The target is a gliding motility-associated C-terminal domain-containing protein from Bacteroidota.

Target sequence: MKAKLFLGFSLIFLSCYLKAQCVSDNCNSKLGTFTYLKTIYIDNTKLQDKPNMVTYLFSKGSTYMVLCCDQAIKGSRLIVNVYDKDKNLIATNKLKKKVYPSIQYPCSATGIYYIESFYEDSKDPCGVNILGFTKS

Starting nanobody, numbered sequentially: QVQLVESGGGLVQAGGSLRLSCAASGSTSSTWSMGWYRQAPGKQRELVATIRLLGTTQYADSVKGRFTISRDNAKNTVYLQMNSLKPEDTAVYYCRHYGFDGSGEDDYWGQGTQVTVSS

Computed backbone of the complex, before any changes:
């Protein structure tokens, strides 16, 4: 009992500590009227050898928002690309030379979507995307 | 399943060039990035170059400016052009595809091709 309690407490504490360091206190509030769906954590502590990819089911008639939440004031902002089931790019927060803090996608087809997130040229050790939605 | 076959390795003098090819067979519909790794004797395998679905490339600092990753989607082939080769580039070079279909992640690896750079 004593050994199990010690190990369990240590593992839980470490996990909570790491997540708190990557999340801005104000990030969720930037959803505004959008309903929170999911937090996506991006680890940037080593050379990226694979993309950070997640999937989510989007419903036709809802608008989805992906917030980019990073700790950097300098350097590049977190880049987010959203692809449909056929791997077509349907939304991105990088337009020409500018990287925007969020994207909004009014979903026109129910299905599985891929969300890719990465830093191009940043020393931030991690970043967070907040996924939200509202009915259109 | 994706199967990967590397080619183009060999023996070359320092300052020379080689072009590695990695031909993929099977379905690549779940592939999101492709890359080259290398492993020298007694060392850990290290990332050399990677290319994402939309063409963004990344390189290890040791090869920037000398190596170029590219791909030919019609041939399902990824390339590594290696210029200004140095003896420290001697290694077995491996092709990798990263696969993800929403239910799981899969890494696909070739068997490797030897590159030997003599001084």
């Amino acid at each position: 009992m004593k050994a199990k309690l010690f190990l369990g407490f240590s593992l839980i504490f470490l996990s909570c500590y790491l997540k708190a360091q990557c999340v801005s206190d104000n990030c969720n509030s930037k959803l505004g009227t959008f309903t929170y769906l999911k937090t996506i954590y991006i680890d940037n502590t080593k050379l990226q050898d694979k993309p950070n990819m997640v999937t989510y089911l989007f419903s036709k008639g809802s608008t989805y928002m992906v917030l980019c939440c990073d700790q950097a004031i300098k350097g590049s902002r977190l880049i987010v690309n959203v692809y449909d089931k056929d791997k077509n790019l349907i939304a991105t927060n990088k337009l020409k030379k500018k990287v925007y803090p969020s994207i909004q996608y009014p979903c026109s087809a129910t299905g599985i979507y891929y969300i890719e997130s990465f830093y191009e040229d940043s020393k931030d050790p991690c970043g967070v995307n907040i996924l939200g939605f509202t009915k259109s | 399943q994706v199967q990967l076959v590397e080619s183009g390795g060999g023996l070359v003098q320092a300052g020379g060039s080689l072009r590695l090819s990695c031909a993929a067979s099977g379905s690549t519909s779940s592939t999101w990035s492709m890359g080259w790794y290398r492993q020298a004797p007694g060392k850990q395998r290290e990332l050399v170059a990677t290319i994402r679905l939309l063409g963004t490339t990344q390189y290890a600092d040791s090869v920037k400016g000398r190596f170029t990753i590219s791909r030919d989607n019609a041939k399902n082939t990824v390339y590594l052009q290696m210029n200004s080769l140095k003896p420290e580039d001697t290694a077995v070079y491996y092709c990798r595809h990263y696969g993800f279909d929403g239910s799981g992640e899969d890494d696909y690896w070739g068997q490797g091709t030897q590159v030997t750079v003599s001084s």

All structures and binding changes here are computed predictions, not laboratory measurements.

Problem: The binder's Phe100, in CDR3, rests against target Met53, Thr55 and Tyr114. Is complex formation favoured or disfavoured by glycine in place of Phe100?

Solution: Neither; predicted formation is about the same, so the starting design remains the current lead. Gly100 only grazes target Tyr114, suggesting that the ring is dispensable or that shifts elsewhere compensate.

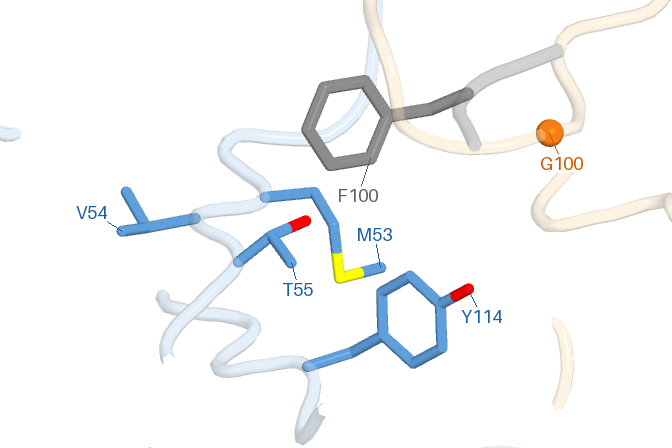
Glycine in place of Phe100 near target Met53, Thr55 and Tyr114, with the old residue gray, the new orange and the target's blue. Each close-up shows one of several predicted models, with close polar atoms joined by dashes; the description keeps to bonds found in a majority of the models.

Problem: Binder Leu54, in CDR2, touches target Tyr83 and Leu89. Does a variant gain binding with alanine in its place and aspartate in place of Phe100, which meets target Met53, Thr55 and Tyr114?

Solution: Yes, it gains predicted binding and becomes the current lead. Ala54 makes little contact, while Asp100 forms a salt bridge with target Lys87. That charge pairing may help, though neither mutation is tested alone.

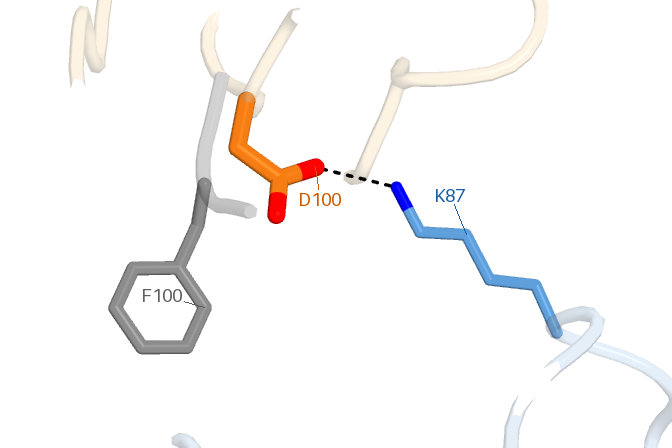
Aspartate in place of Phe100 beside target Lys87, with the old binder overlaid on the new pose.

Problem: Binder Leu53 lies against target Tyr83 and Lys87, while binder Asp101 has no steady partner. What happens with arginine in place of Leu53 and methionine in place of Asp101?

Solution: Predicted binding increases, and both mutations are kept. Arg53 preserves the packing and adds a hydrogen bond to the backbone of target Lys87, while Met101 reaches target Lys50 and Pro51. Either addition could account for the gain.

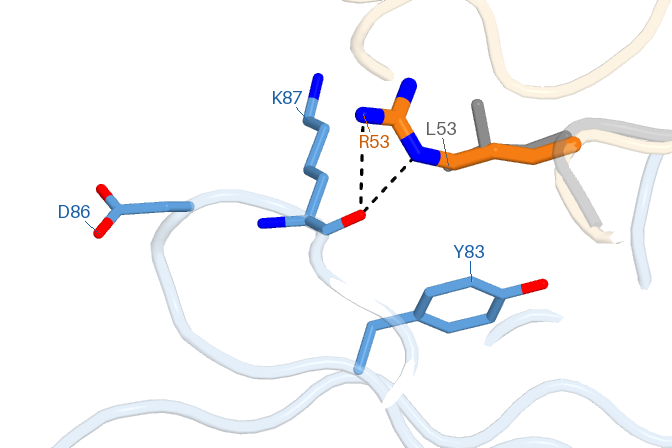
Arginine in place of Leu53, with target Tyr83, Asp86 and Lys87.

Problem: In CDR1, Ser33 hydrogen-bonds to the backbone of target Asp49; in CDR2, Tyr59 brushes target Leu47. Is complex formation favoured by glutamine in place of Ser33 and lysine in place of Tyr59?

Solution: It is strongly disfavoured in the prediction, and the current lead stands. Gln33 trades the bond for contact with target Pro51, and Lys59 finds no steady partner. Binder Tyr37 also loses its bond to target Asp49, suggesting a disturbed fit around that loop.

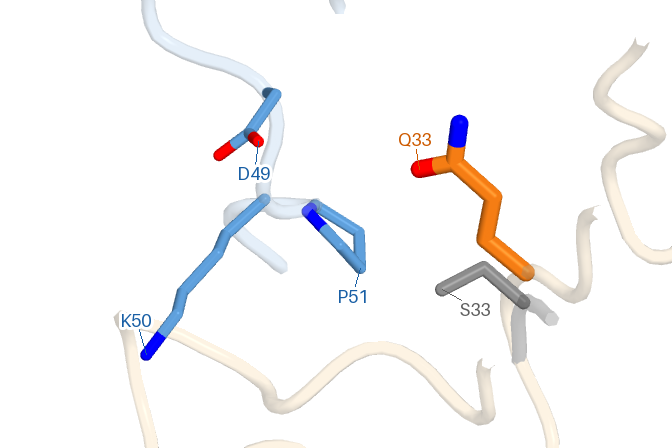
Glutamine in place of Ser33, with target Asp49, Lys50 and Pro51.

Problem: Binder Ser30 makes a backbone hydrogen bond to target Lys87, and binder Ala54 skims target Asn81, Tyr83 and Leu89. Is phenylalanine in place of Ser30, with leucine in place of Ala54, a gain-of-binding variant?

Solution: No, it loses predicted binding and is dropped. Phe30 leans on target Lys87 and Leu54 on target Leu89, but binder Arg53 stops packing against that lysine. The new ring may compete for the same surface.

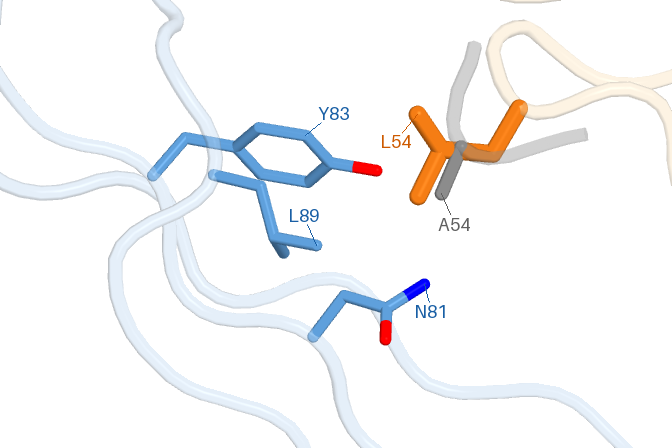
Leucine in place of Ala54, with target Asn81, Tyr83 and Leu89.

Problem: In CDR3, Arg96 grazes target Asp49, and Tyr98 covers target Asp49, Lys50 and Pro51. What happens with asparagine in place of Arg96 and phenylalanine in place of Tyr98?

Solution: Modelled binding decreases, so neither is kept. Asn96 has no steady contact, and Phe98 misses target Pro51. Losing the positive charge or the hydroxyl may loosen the hold on this loop.

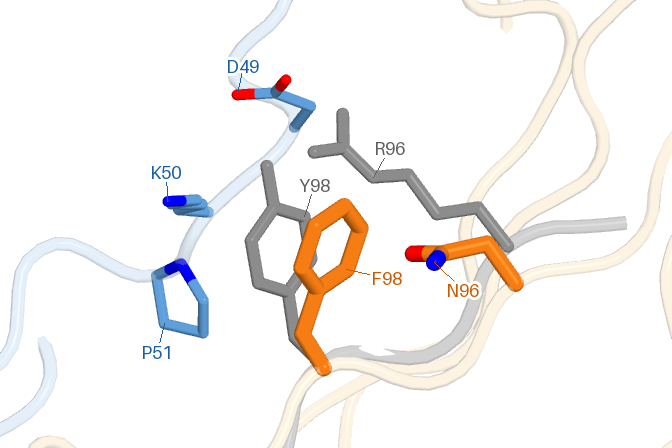
Asparagine in place of Arg96 and phenylalanine in place of Tyr98, with target Asp49, Lys50 and Pro51.

Problem: Binder Trp32 nestles among target Met53, Tyr83, Lys87 and Tyr114, while binder Tyr98 spans target Asp49 to Pro51. Do tyrosine in place of Trp32 and glutamine in place of Tyr98 favour the complex?

Solution: They are predicted to disfavour it greatly and are discarded. No reliable bound arrangement emerges, so new contacts cannot be read. Shrinking two aromatic side chains at once may remove too much packing.

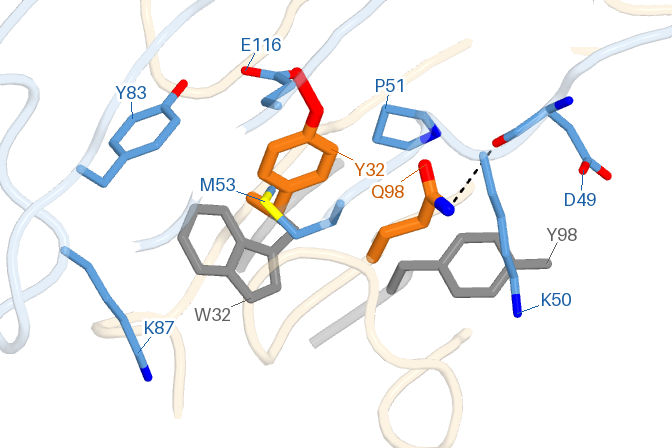
Tyrosine in place of Trp32 and glutamine in place of Tyr98, with target residues including Asp49, Pro51, Met53 and Tyr83.

Problem: Binder Gly35 scarcely reaches target Asp49, whose loop supports binder Tyr98. Is binding gained with isoleucine in place of Gly35 and lysine in place of Tyr98?

Solution: No, predicted binding falls sharply, and the current lead stays. Both new residues touch target Asp49, and Lys98 also meets target Lys50, but binder Ser33 and Thr50 lose interactions with the aspartate. Crowding or neighbouring positive charges could be responsible.

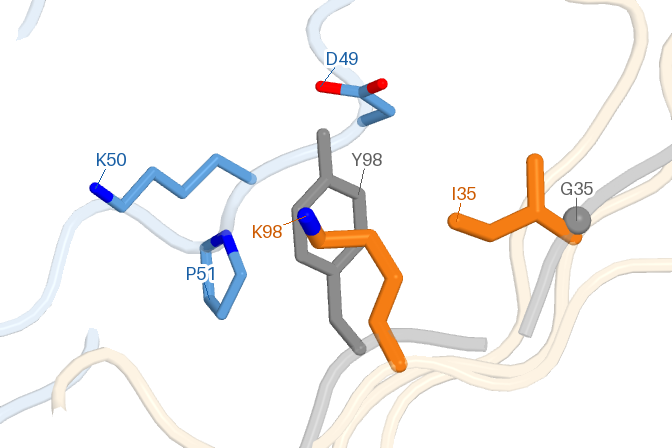
Isoleucine in place of Gly35 and lysine in place of Tyr98, with target Asp49, Lys50 and Pro51.

Problem: Binder Ser30 and Ser33 hydrogen-bond to target Lys87 and Asp49, respectively. What happens with threonine in place of Ser30 and tyrosine in place of Ser33?

Solution: Computed binding decreases steeply, and both are dropped. Thr30 hardly meets target Lys87, while Tyr33 bonds to the backbone of target Gln48 and touches Pro51. Binder Tyr37 and Thr50 lose packing against target Asp49, so the larger ring may displace the loop.

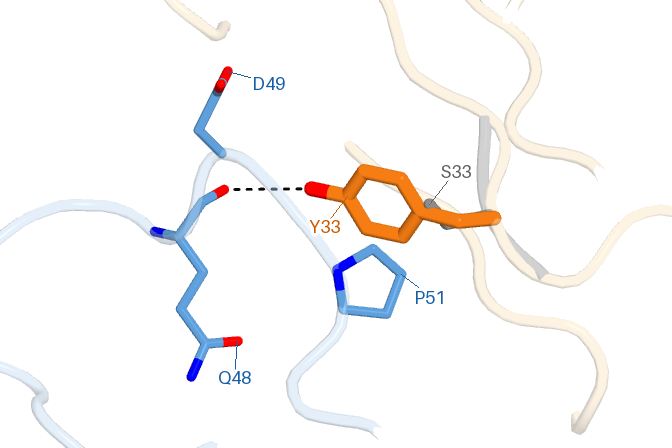
Tyrosine in place of Ser33, with target Gln48, Asp49 and Pro51.

Problem: Binder Ser33 bonds to target Asp49, and binder Tyr98 lies along target Asp49 to Pro51. Is the complex favoured by asparagine in place of Ser33 and glutamate in place of Tyr98?

Solution: It is heavily disfavoured in the model, leaving the current lead unchanged. Asn33 bonds to target Glu116, and both new residues touch target Pro51, but several contacts with target Asp49 vanish. Glutamate may be a poor neighbour for that acidic residue.

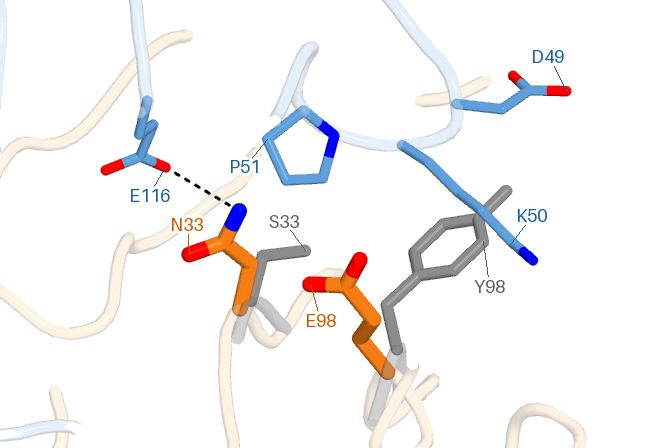
Asparagine in place of Ser33 and glutamate in place of Tyr98, with target Asp49, Lys50, Pro51 and Glu116.

Problem: In CDR2, Thr56 touches target Phe118 and Glu120; in CDR3, Tyr98 covers target Asp49 to Pro51. Is methionine in place of Thr56, with tryptophan in place of Tyr98, a gain-of-binding variant?

Solution: Yes, it gains predicted binding and becomes the current lead. Met56 reaches target Ile79, Asn81, Lys94 and Phe118. Trp98 retains the loop packing and adds a hydrogen bond to target Asp49. Both methionine's reach and the indole's hydrogen-bond donor plausibly contribute.

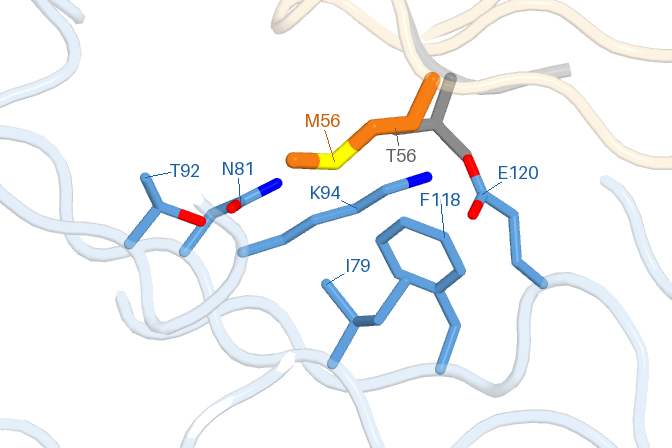
Methionine in place of Thr56, with target residues including Ile79, Asn81, Lys94 and Phe118.

Problem: Binder Ser33 bonds to the backbone of target Asp49. What happens with phenylalanine in its place?

Solution: Predicted binding decreases, so serine stays. Phe33 touches target Pro51, but its side chain cannot hydrogen-bond. Glutamine, tyrosine and asparagine also lose serine's bond, suggesting that small size matters alongside polarity.

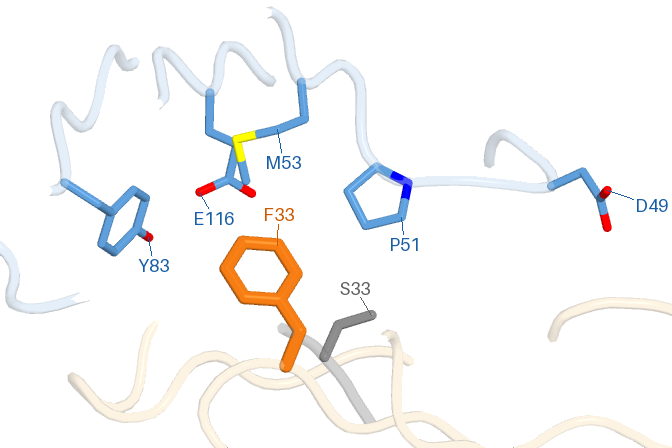
Phenylalanine in place of Ser33, with target residues including Asp49 and Pro51.

Problem: Binder Trp98 bonds to target Asp49 and covers it, Lys50 and Pro51. Is complex formation favoured or disfavoured by leucine in place of Trp98?

Solution: Disfavoured, by prediction, and tryptophan stays. Leu98 retains only packing against target Asp49. Hydrophobicity alone seems insufficient without a broad ring and a polar group.

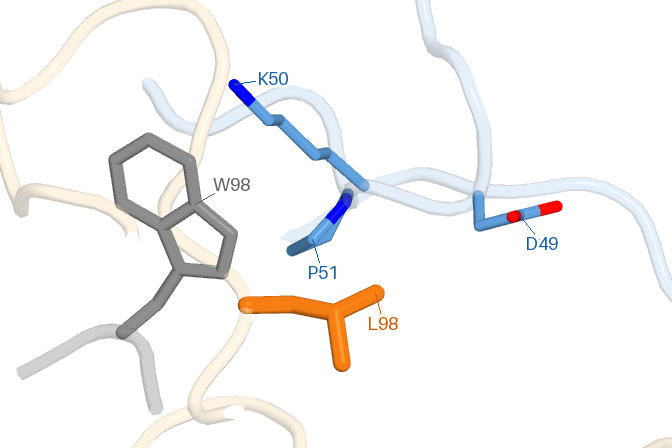
Leucine in place of Trp98, with target Asp49, Lys50 and Pro51.

Problem: Binder Thr50, in CDR2, sits against target Asp49. Should isoleucine in place of Thr50 be considered a gain-of-binding variant?

Solution: Yes, it gains modelled binding and is carried forward. Ile50 touches both Leu47 and Asp49 of the target, probably improving hydrophobic packing. Meanwhile, binder Arg52 exchanges its salt bridge with target Glu116 for a bond to the backbone of target Asp49.

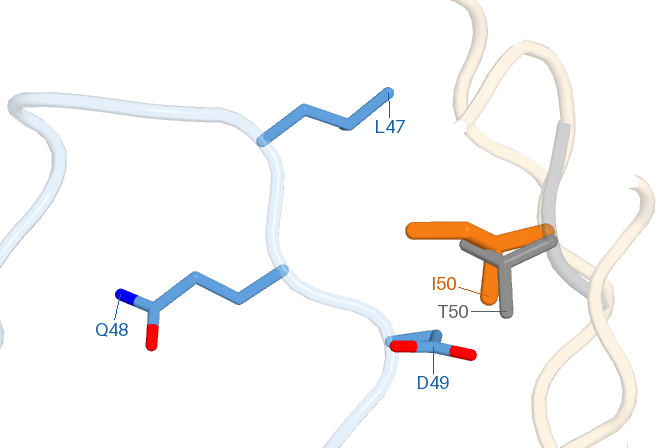
Isoleucine in place of Thr50, with target Leu47, Gln48 and Asp49.

Problem: Binder Trp32 contacts target Pro51, Met53, Tyr83, Lys87 and Tyr114, and binder Arg53 holds target Tyr83 and Lys87. What happens with leucine in place of Trp32 and serine in place of Arg53?

Solution: Predicted binding decreases greatly, and neither is kept. Leu32 reaches only target Tyr83 and Lys87, and Ser53 bonds to that tyrosine. The smaller pair probably leaves too much surface uncovered.

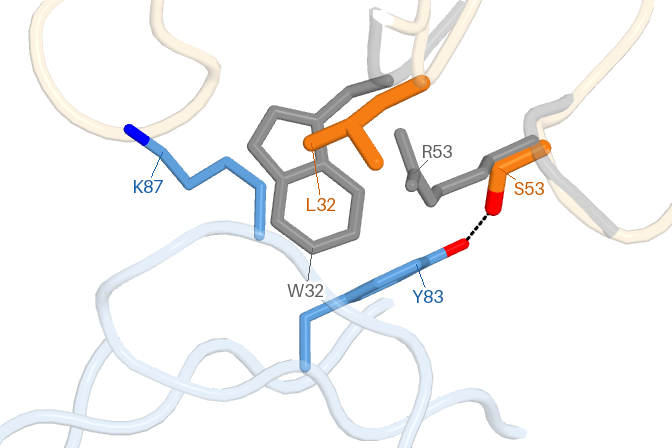
Leucine in place of Trp32 and serine in place of Arg53 near target Tyr83 and Lys87, with the old binder overlaid on the new pose.

Problem: Binder Arg52 bonds to the target backbone at Gln48 and Asp49 and rests on target Phe118. Does serine in place of Arg52 favour the complex?

Solution: It strongly disfavours the modelled complex, so arginine stays. The binder can no longer be placed reliably. Serine is presumably too short to bridge the loop and the strand.

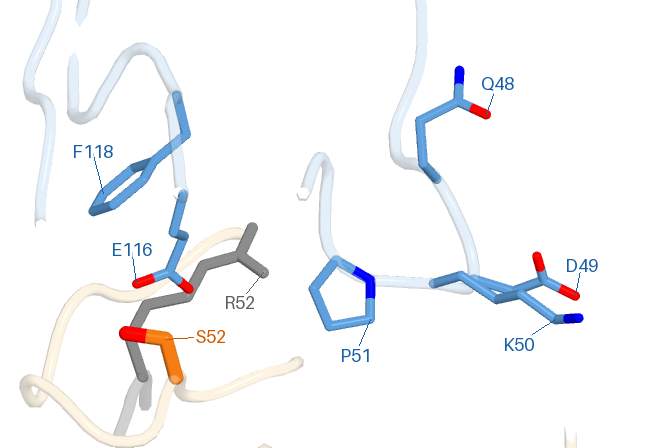
Serine in place of Arg52, with target residues including Gln48, Asp49 and Phe118.

Problem: Binder Ser30 bonds to target Lys87, and binder Arg52 links target Gln48, Asp49 and Phe118. Is binding gained with aspartate in place of Ser30 and serine in place of Arg52?

Solution: No, predicted binding drops steeply, again without a dependable placement, and the current lead holds. Losing Arg52 alone does similar damage, so the aspartate's effect is unclear.

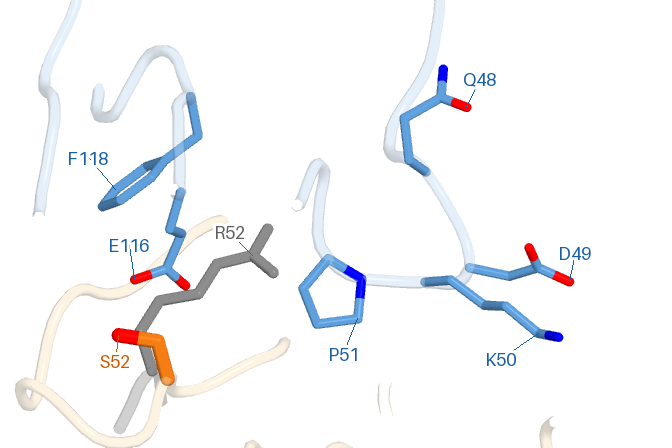
Serine in place of Arg52 in the double variant, with target residues including Gln48, Asp49 and Phe118.

The best design carries Ile50, Arg53, Ala54, Met56, Trp98, Asp100 and Met101. Its interface is confidently modelled, and it is predicted to bind far better than the start.

Final sequence: QVQLVESGGGLVQAGGSLRLSCAASGSTSSTWSMGWYRQAPGKQRELVAIIRRAGMTQYADSVKGRFTISRDNAKNTVYLQMNSLKPEDTAVYYCRHWGDMGSGEDDYWGQGTQVTVSS

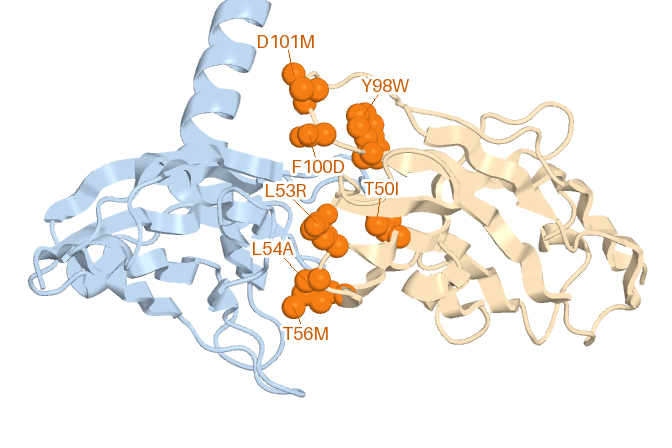
The final complex, with the target pale blue, the binder pale orange and the changed side chains as orange spheres.

The predictions favour a binder that surrounds the target loop from Leu47 to Pro51. That means small, polar Ser33, hydrophobic Ile50, long, hydrogen-bonding Arg52 and an aromatic hydrogen-bond donor at 98, supported by framework Tyr37 and Leu47. Around target Tyr83 and Lys87, they favour broad Trp32 and long Arg53, with acidic Asp100 facing the lysine; near target Phe118, they favour flexible Met56. These last four preferences rest on paired mutations.

The changes to avoid are enlarging binder Ser33, shortening Arg52 and removing the ring at 98, and probably also shrinking Trp32 or adding bulk at Gly35. In these models, new contacts seldom make up for a disrupted network around target Asp49.